# Reading a nanobody interface, mutation by mutation

The starting design is a nanobody that sits against helices and neighbouring loops of its target, dTDP-4-amino-4,6-dideoxyglucose formyltransferase from Mycobacterium bovis. Every structure and binding effect described here is computed, and none is measured.

Target: MTILILTDNVHAHALAVDLQARHGDMDVYQSPIGQLPGVPRCDVAERVAEIVERYDLVLSFHCKQRFPAALIDGVRCVNVHPGFNPYNRGWFPQVFSIIDGQKVGVTIHEIDDQLDHGPIIAQRECAIESWDSSGSVYARLMDIERELVLEHFDAIRDGSYTAKSPATEGNLNLKKDFEQLRRLDLNERGTFGHFLNRLRALTHDDFRNAWFVDASGRKVFVRVVLEPEKPAEA

Starting design: ELQLVESGGGLVQAGGSLTVSCAASGRLFDVLNAGWSRQAPGKERELVAVIVISGIPLYADTVKGRFTISRDNAKNTLYLQMNSLKPEDTAMYYCAARSLRSPFEKYWGQGTQVTVSG

Computed backbone of the complex, before any changes:
Amino acid sequence: MTILILTDNVHAHALAVDLQARHGDMDVYQSPIGQLPGVPRCDVAERVAEIVERYDLVLSFHCKQRFPAALIDGVRCVNVHPGFNPYNRGWFPQVFSIIDGQKVGVTIHEIDDQLDHGPIIAQRECAIESWDSSGSVYARLMDIERELVLEHFDAIRDGSYTAKSPATEGNLNLKKDFEQLRRLDLNERGTFGHFLNRLRALTHDDFRNAWFVDASGRKVFVRVVLEPEKPAEA
Amino acid sequence: ELQLVESGGGLVQAGGSLTVSCAASGRLFDVLNAGWSRQAPGKERELVAVIVISGIPLYADTVKGRFTISRDNAKNTLYLQMNSLKPEDTAMYYCAARSLRSPFEKYWGQGTQVTVSG
């Protein structure tokens, strides 16, 4: 059993290395647009014949390159996604779930021709607390992802799982939908709850996601700090 | 359970053409990835061409444009049409098939020799 792992994410790469150490016979690459230092690149669109011949399984761990149809048809392809499919499929699921109250979590699924859409192998929900930001939810999602992948790895490798399509199509968010959230309209009307959810959904470590334009035409970036009265359990 | 039998190999002059065939018994090619690999004396086996379940053909760069893989599902037979043959194409040509479902077995034929003189 020879496995190809494709990842463009530092946390997912750490998991891939741990899997490689435990099970052997795996190759780990990033996509052509990945930014992981020292990780070799694989352009799956250019190497379909080689991949289909060499590998028994292709795992996508936060890979940013879309898999071509010939790859999906030629080798078993499985994705690990930090979302709770079919809710808020696509970009930054925790951002949209903080805003709209839909579930977030980790989904392991077979790849089909639609983004984060194929039959579900395993899922685990991540609770969102009122003091969470995108960054804090994402940190827990990475822990859940590691646990869920390790628990199910033997079944994923052997194909001994039963995958089930979701009952609904859910909804899909694209990069443009996130970009539309970033600009804050100072004249927007709403509740404090609405605005707090928007600001904490856009707060992720030191990223400058949320911004507004002041009366002088200057761009001003916004992040929030939320603390519960008692420390959350670690 | 699956048996693969190659035929059609032989001696051909450089620049010539040859078709090799692989007949399968026990399982249908339309549920398997099927292809051709070759091994020259003293070299490792290398991929030549593969056709995925949906019928999309894939080729090694060394044969692209000269070789054509095809599948006849009614006859359960895989073909490799080889044109513009070079002495470097001299090898034992093996038919191979792979299941995409557990237990993920690979099947190999015994090979057919292609010799390009020239």

Numbering is sequential along each chain, rather than by an antibody scheme.

The binder's CDR2 loop and framework Leu47 rest on the helices carrying target Ala49 and Asp73. In CDR1, Asn33 hydrogen-bonds to the backbone of target Gly74. From CDR3, Arg98 and Lys106 form salt bridges with target Asp56. Each trial mutates the best binder so far, called the parent sequence.

## Trial 1: tryptophan in place of Leu58 and Tyr59, serine in place of Leu100

Do these three mutations make the nanobody bind better?

Prediction: No, it binds far worse.

In the parent sequence, Leu58 lies against target Val48 and Ala49, Tyr59 grazes Ala49, and Leu100 covers target Gly74. The variant cannot be placed reliably. Two bulky rings may crowd CDR2 while serine removes nonpolar surface from CDR3, but their effects cannot be separated.

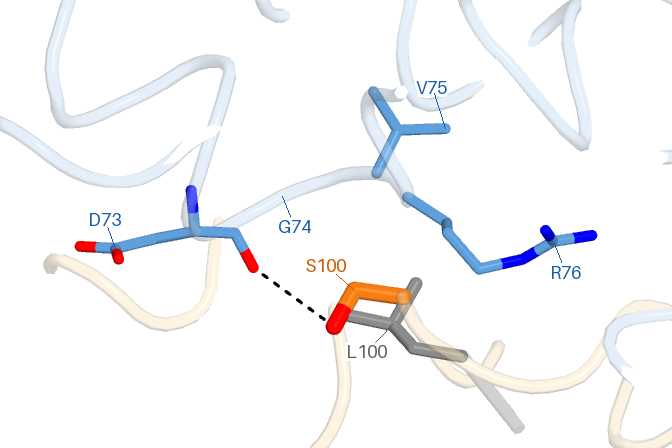
Serine (orange) in place of binder Leu100 (gray), with target Asp73, Gly74, Val75 and Arg76 in blue. The close-ups each come from a single predicted structure, whose polar contacts are dashed; some don't hold up in repeat predictions, and the text doesn't count them.

## Trial 2: tyrosine in place of Asn33, arginine in place of Val52, glutamine in place of Phe104

Is this change to all three CDRs harmful or helpful to the complex?

Prediction: Very harmful.

Binder Asn33 and Val52 both sit against target Gly74, while Phe104 touches target Met1, Arg76, Asp158 and Gly159. After mutation, no trustworthy pose emerges. Glycine allows a close approach, so larger side chains beside it may not fit, though losing the phenyl ring could also matter.

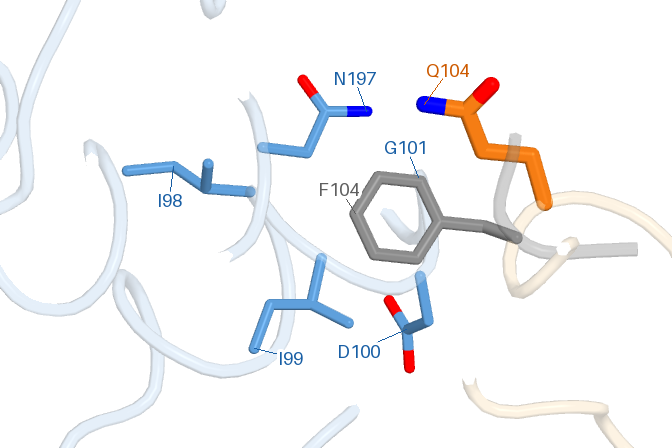
Glutamine in place of binder Phe104, with the old binder laid onto the new pose, beside target Ile98, Ile99, Asp100, Gly101 and Asn197.

## Trial 3: serine in place of Phe29, isoleucine in place of Val31, leucine in place of Lys106

What verdict describes the consequence for binding?

Prediction: Decline.

Of the three original residues, only Lys106 holds a steady contact, its salt bridge to target Asp56. Uncharged leucine cannot replace that attraction. This is a plausible cause, but the variant's placement is uncertain and the CDR1 mutations may contribute.

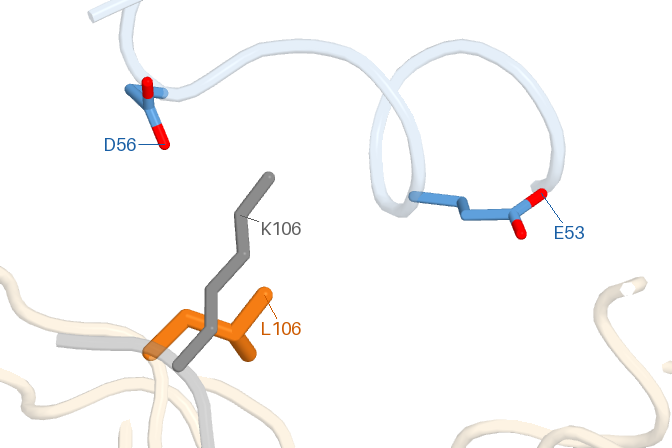
Leucine in place of binder Lys106, with target Glu53 and Asp56.

## Trial 4: isoleucine in place of Leu32, lysine in place of Arg98, arginine in place of Ser102

Would this variant be a stronger or a weaker candidate?

Prediction: Stronger, it seems.

Lys98 keeps the arginine's salt bridge to target Asp56 and its hydrogen bonds to the backbone of target Val52 and Tyr55. Position 102 trades a hydrogen bond to the backbone of target Asp158 for packing against Gly159 and Ser160. Position 32 has no lasting contact either way. No single mutation can be credited, and all three enter the parent sequence.

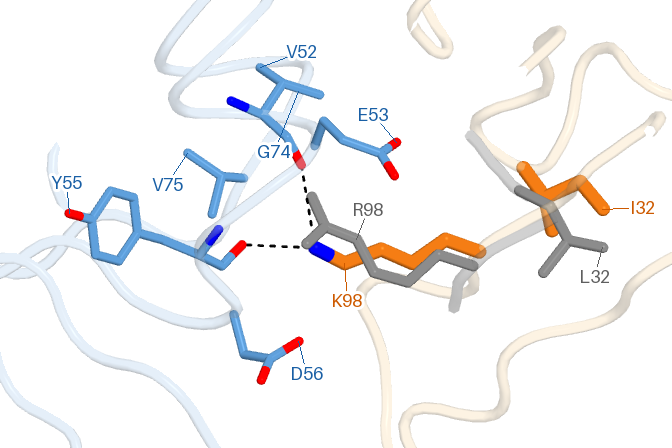
Lysine in place of binder Arg98 and isoleucine in place of Leu32, with target Val52, Glu53, Tyr55, Asp56, Gly74 and Val75.

## Trial 5: serine in place of Arg102, asparagine in place of Phe104, leucine in place of Lys106

Does this rewritten CDR3 improve binding?

Prediction: No, binding falls sharply.

In the parent sequence, Arg102 and Phe104 together cover target Asp158 to Ser160, while Lys106 currently has no steady partner. The variant finds no convincing pose. Lost packing may be responsible, as may the removal of two positive charges near an acidic surface.

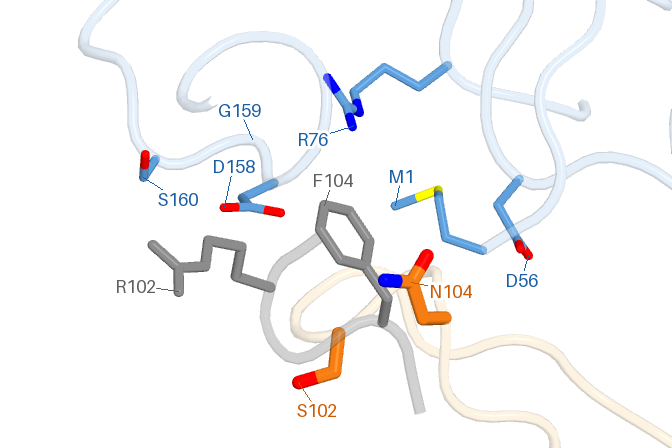
Asparagine in place of binder Phe104 and serine in place of Arg102, with target Met1, Asp56, Arg76 and Asp158 to Ser160.

## Trial 6: serine in place of Ala34, glycine in place of Phe104, leucine in place of Glu105

Do these mutations harm or help the complex?

Prediction: They help.

The ring resting on target Asp158 and Gly159 is gone, and Gly104 only brushes target Met1 and Asp56. Positions 34 and 105 lack steady contacts before and after.

The binder also shifts. Its Ile32 now meets target Gly74 and Val75, which its Leu100 leaves, and its Asn33 exchanges packing on Gly74 for a hydrogen bond to the backbone of target Val52. A small, flexible glycine may permit this reseating, although the trial does not isolate it. All three mutations are carried forward.

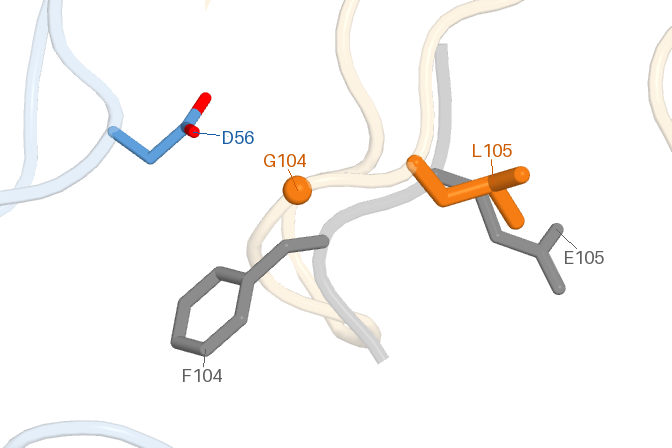
Glycine in place of binder Phe104 and leucine in place of Glu105, with target Asp56 and the old binder laid onto the new pose.

## Trial 7: serine in place of Arg101

What effect does this have on binding?

Prediction: Negligible.

Neither side chain engages the target steadily, so this CDR3 charge appears dispensable. The parent sequence keeps Arg101.

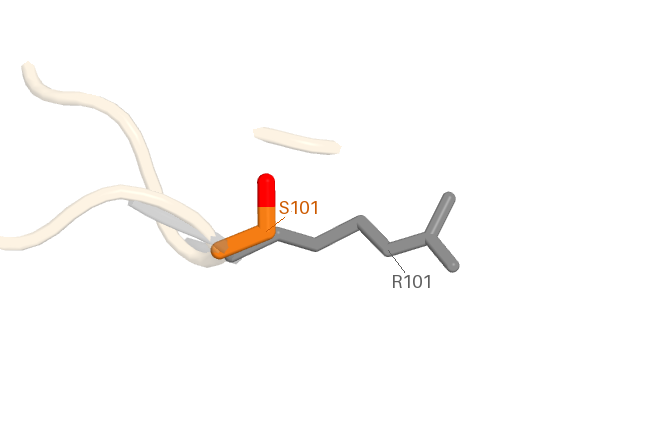
Serine in place of binder Arg101, with no target residue near enough to draw.

## Trial 8: arginine in place of Lys98

Would restoring arginine make a stronger or a weaker candidate?

Prediction: Neither; it seems about equivalent.

Lys98 hydrogen-bonds to the backbone of target Val52, Glu53 and Tyr55. Arginine keeps only the Glu53 bond but preserves the salt bridge to Asp56. Meanwhile, binder Asn33 gains packing on target Val52, and binder Pro103 on target Met1 and Asp158. The shared positive charge may matter more than the exact hydrogen bonds. Lys98 stays.

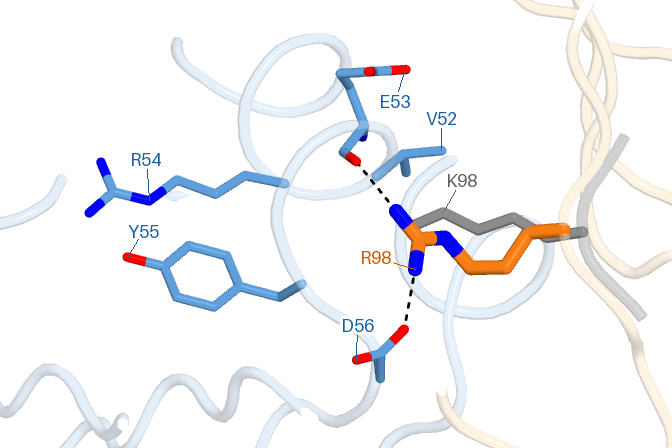
Arginine in place of binder Lys98, with target Val52 to Asp56.

## Trial 9: arginine in place of Ile32 and Lys98, asparagine in place of Gly104

Does this combination make the nanobody bind better?

Prediction: No, it binds worse.

Arg32 keeps isoleucine's contacts with target Gly74 and Val75 and also reaches Arg76. Arg98 retains the bridge to target Asp56, and Asn104 settles against target Met1. However, binder Ile53 loses its backbone hydrogen bond with target Asp73, and binder Asn33 its bond to target Val52. Since Arg98 alone is roughly neutral, suspicion falls on the other two mutations or the combination.

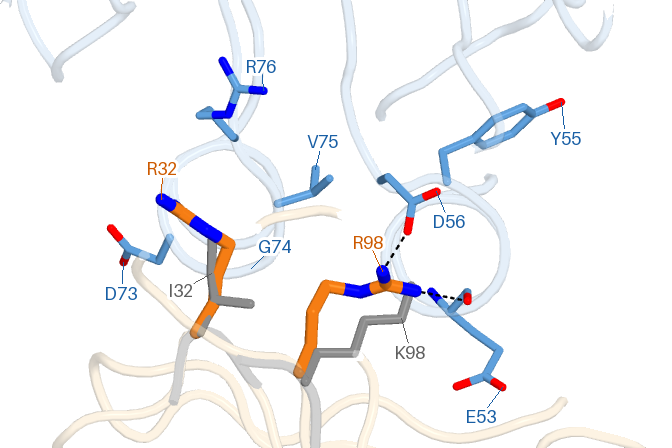
Arginine in place of binder Lys98 and Ile32, with target Glu53, Tyr55, Asp56 and Asp73 to Arg76.

## Trial 10: leucine in place of Ile53 and Lys106, arginine in place of Lys98

Is this set harmful or helpful to the complex?

Prediction: Harmful, by a wide margin.

Leu53 preserves the backbone bond with target Asp73 but loses isoleucine's packing there. Leu106 gives up the salt bridge that Lys106 now makes with target Glu53, while Arg98 behaves much as it does alone. Every variant with Leu106 so far fares worse, which suggests the lysine matters, but each carries other mutations too.

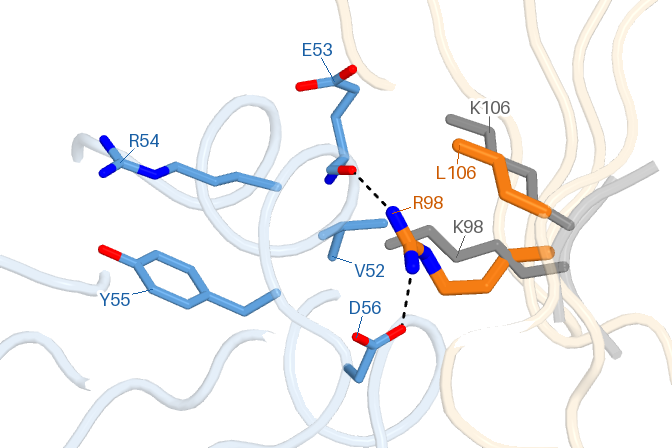
Arginine in place of binder Lys98 and leucine in place of Lys106, with target Val52 to Asp56.

## Trial 11: serine in place of Phe29

How would you sum up the effect on binding?

Prediction: Slight improvement.

Neither residue at this CDR1 position makes steady contact with the target, so the contacts do not explain the gain. The result hints that Ser29 is not the cause of the decline in trial 3, although the parent sequence differs. Ser29 is carried forward.

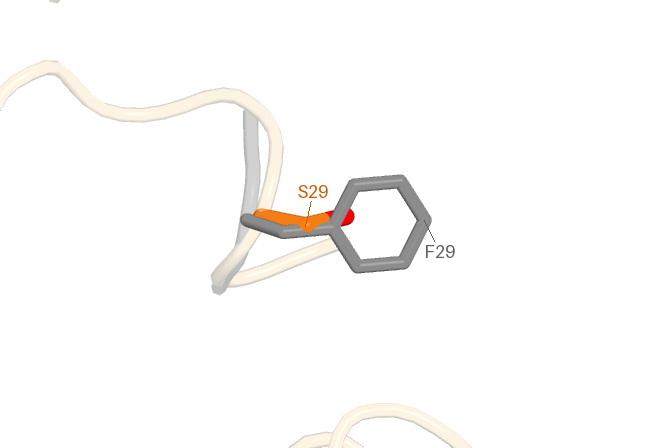
Serine in place of binder Phe29, with no target residue near enough to draw.

## Trial 12: glycine in place of Asn33

Would this variant be a stronger or a weaker candidate?

Prediction: Much weaker, it seems.

Asn33 hydrogen-bonds to the backbone of target Gly74, whereas glycine, lacking a side chain, holds no contact. The losses spread: binder Ile56 leaves target Ala69, Leu58 leaves target Ala70, and Lys98 loses its bond to the backbone of target Glu53. New contacts from binder Pro103 and Lys106 do not compensate. The asparagine probably helps position the wider interface, and glycine may also loosen CDR1.

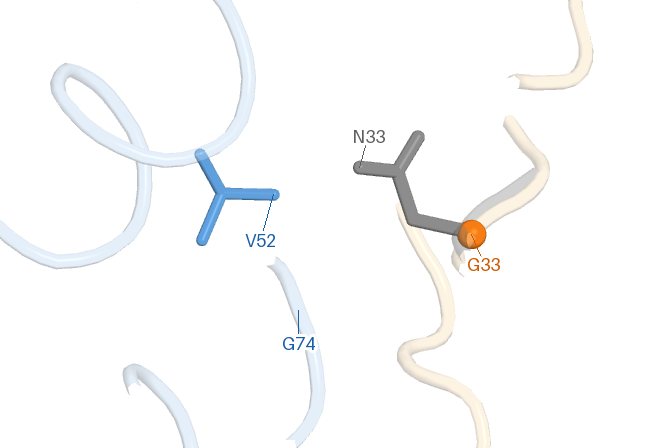
Glycine in place of binder Asn33, with target Val52 and Gly74.

## Trial 13: leucine in place of Ile32, serine in place of Arg102, glutamate in place of Leu105

Does bringing back these three starting residues improve binding?

Prediction: No, binding goes down.

Leu32 touches target Val75 as well as the Gly74 that isoleucine covers, and positions 102 and 105 have no steady partners in either design. The contacts therefore leave the decline unexplained. One possibility is that a more negative CDR3 suits this acidic site less well.

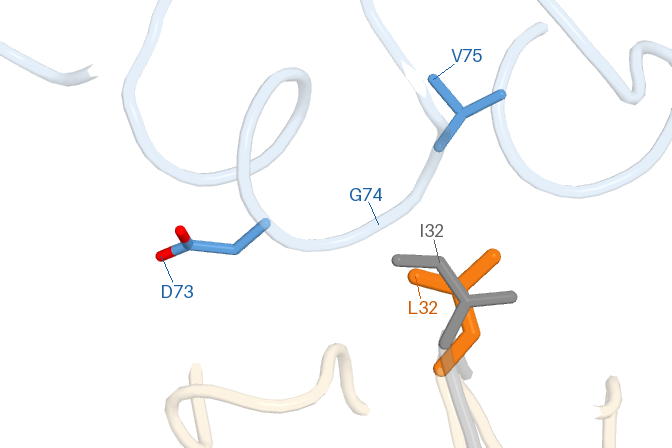
Leucine in place of binder Ile32, with target Asp73, Gly74 and Val75.

## Trial 14: arginine in place of Ile32

Is this mutation, on its own, harmful or helpful?

Prediction: Harmful.

Where Ile32 rests on target Gly74, arginine extends along Val75 and Arg76, bringing its positive charge close to that of target Arg76. Repulsion plausibly outweighs the added packing, a reading that also fits trial 9.

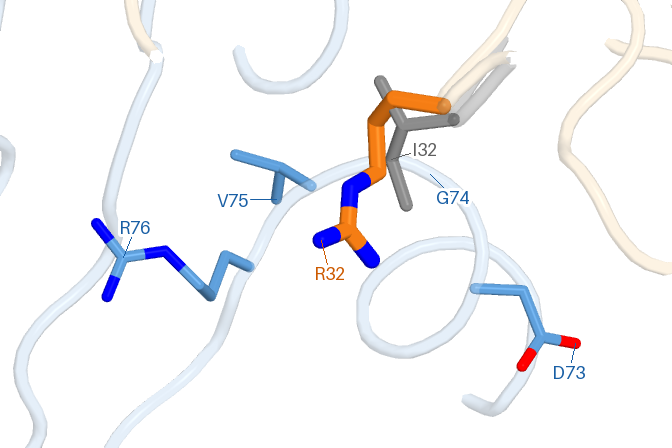
Arginine in place of binder Ile32, with target Asp73 to Arg76.

## What this target wants from a binder

The best design comes from trial 11. It carries Ser29, Ile32, Ser34, Lys98, Arg102, Gly104 and Leu105, has a confidently modelled interface, and is predicted to bind far better than the start.

Final design: ELQLVESGGGLVQAGGSLTVSCAASGRLSDVINSGWSRQAPGKERELVAVIVISGIPLYADTVKGRFTISRDNAKNTLYLQMNSLKPEDTAMYYCAAKSLRRPGLKYWGQGTQVTVSG

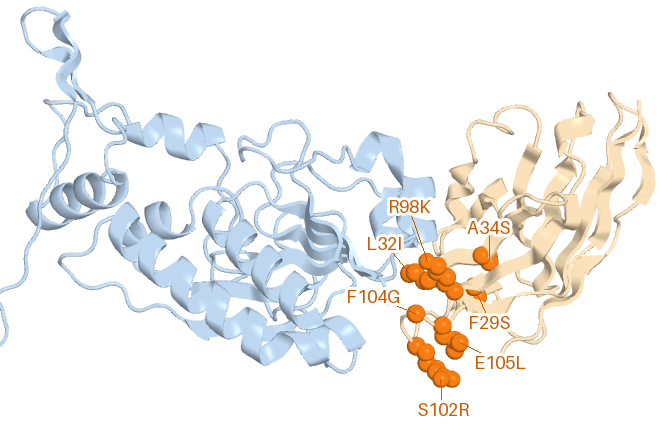
The final complex, with the target pale blue, the binder pale orange and the side chains that differ from the start as orange spheres.

The predictions favor a close fit around target Asp73 and Gly74. Binder Asn33 supplies a compact hydrogen-bonding side chain, Ile53 and Ser54 bond to Asp73, and Ile32 and Val52 add branched nonpolar packing. Aliphatic binder Leu47, Ile56 and Leu58 cover the helical surface around target Val48, Ala49, Ala69 and Ala70, though none is tested alone.

They also favor positive charge facing target Asp56 and Glu53: lysine or arginine at binder position 98 and, less certainly, lysine at 106. Position 104 can do without a ring, at least as glycine alongside Ser34 and Leu105. They argue against removing the Asn33 side chain or placing arginine at 32 beside target Arg76 and, on the weaker evidence of combined mutations, against crowding CDR2 or making CDR3 more acidic.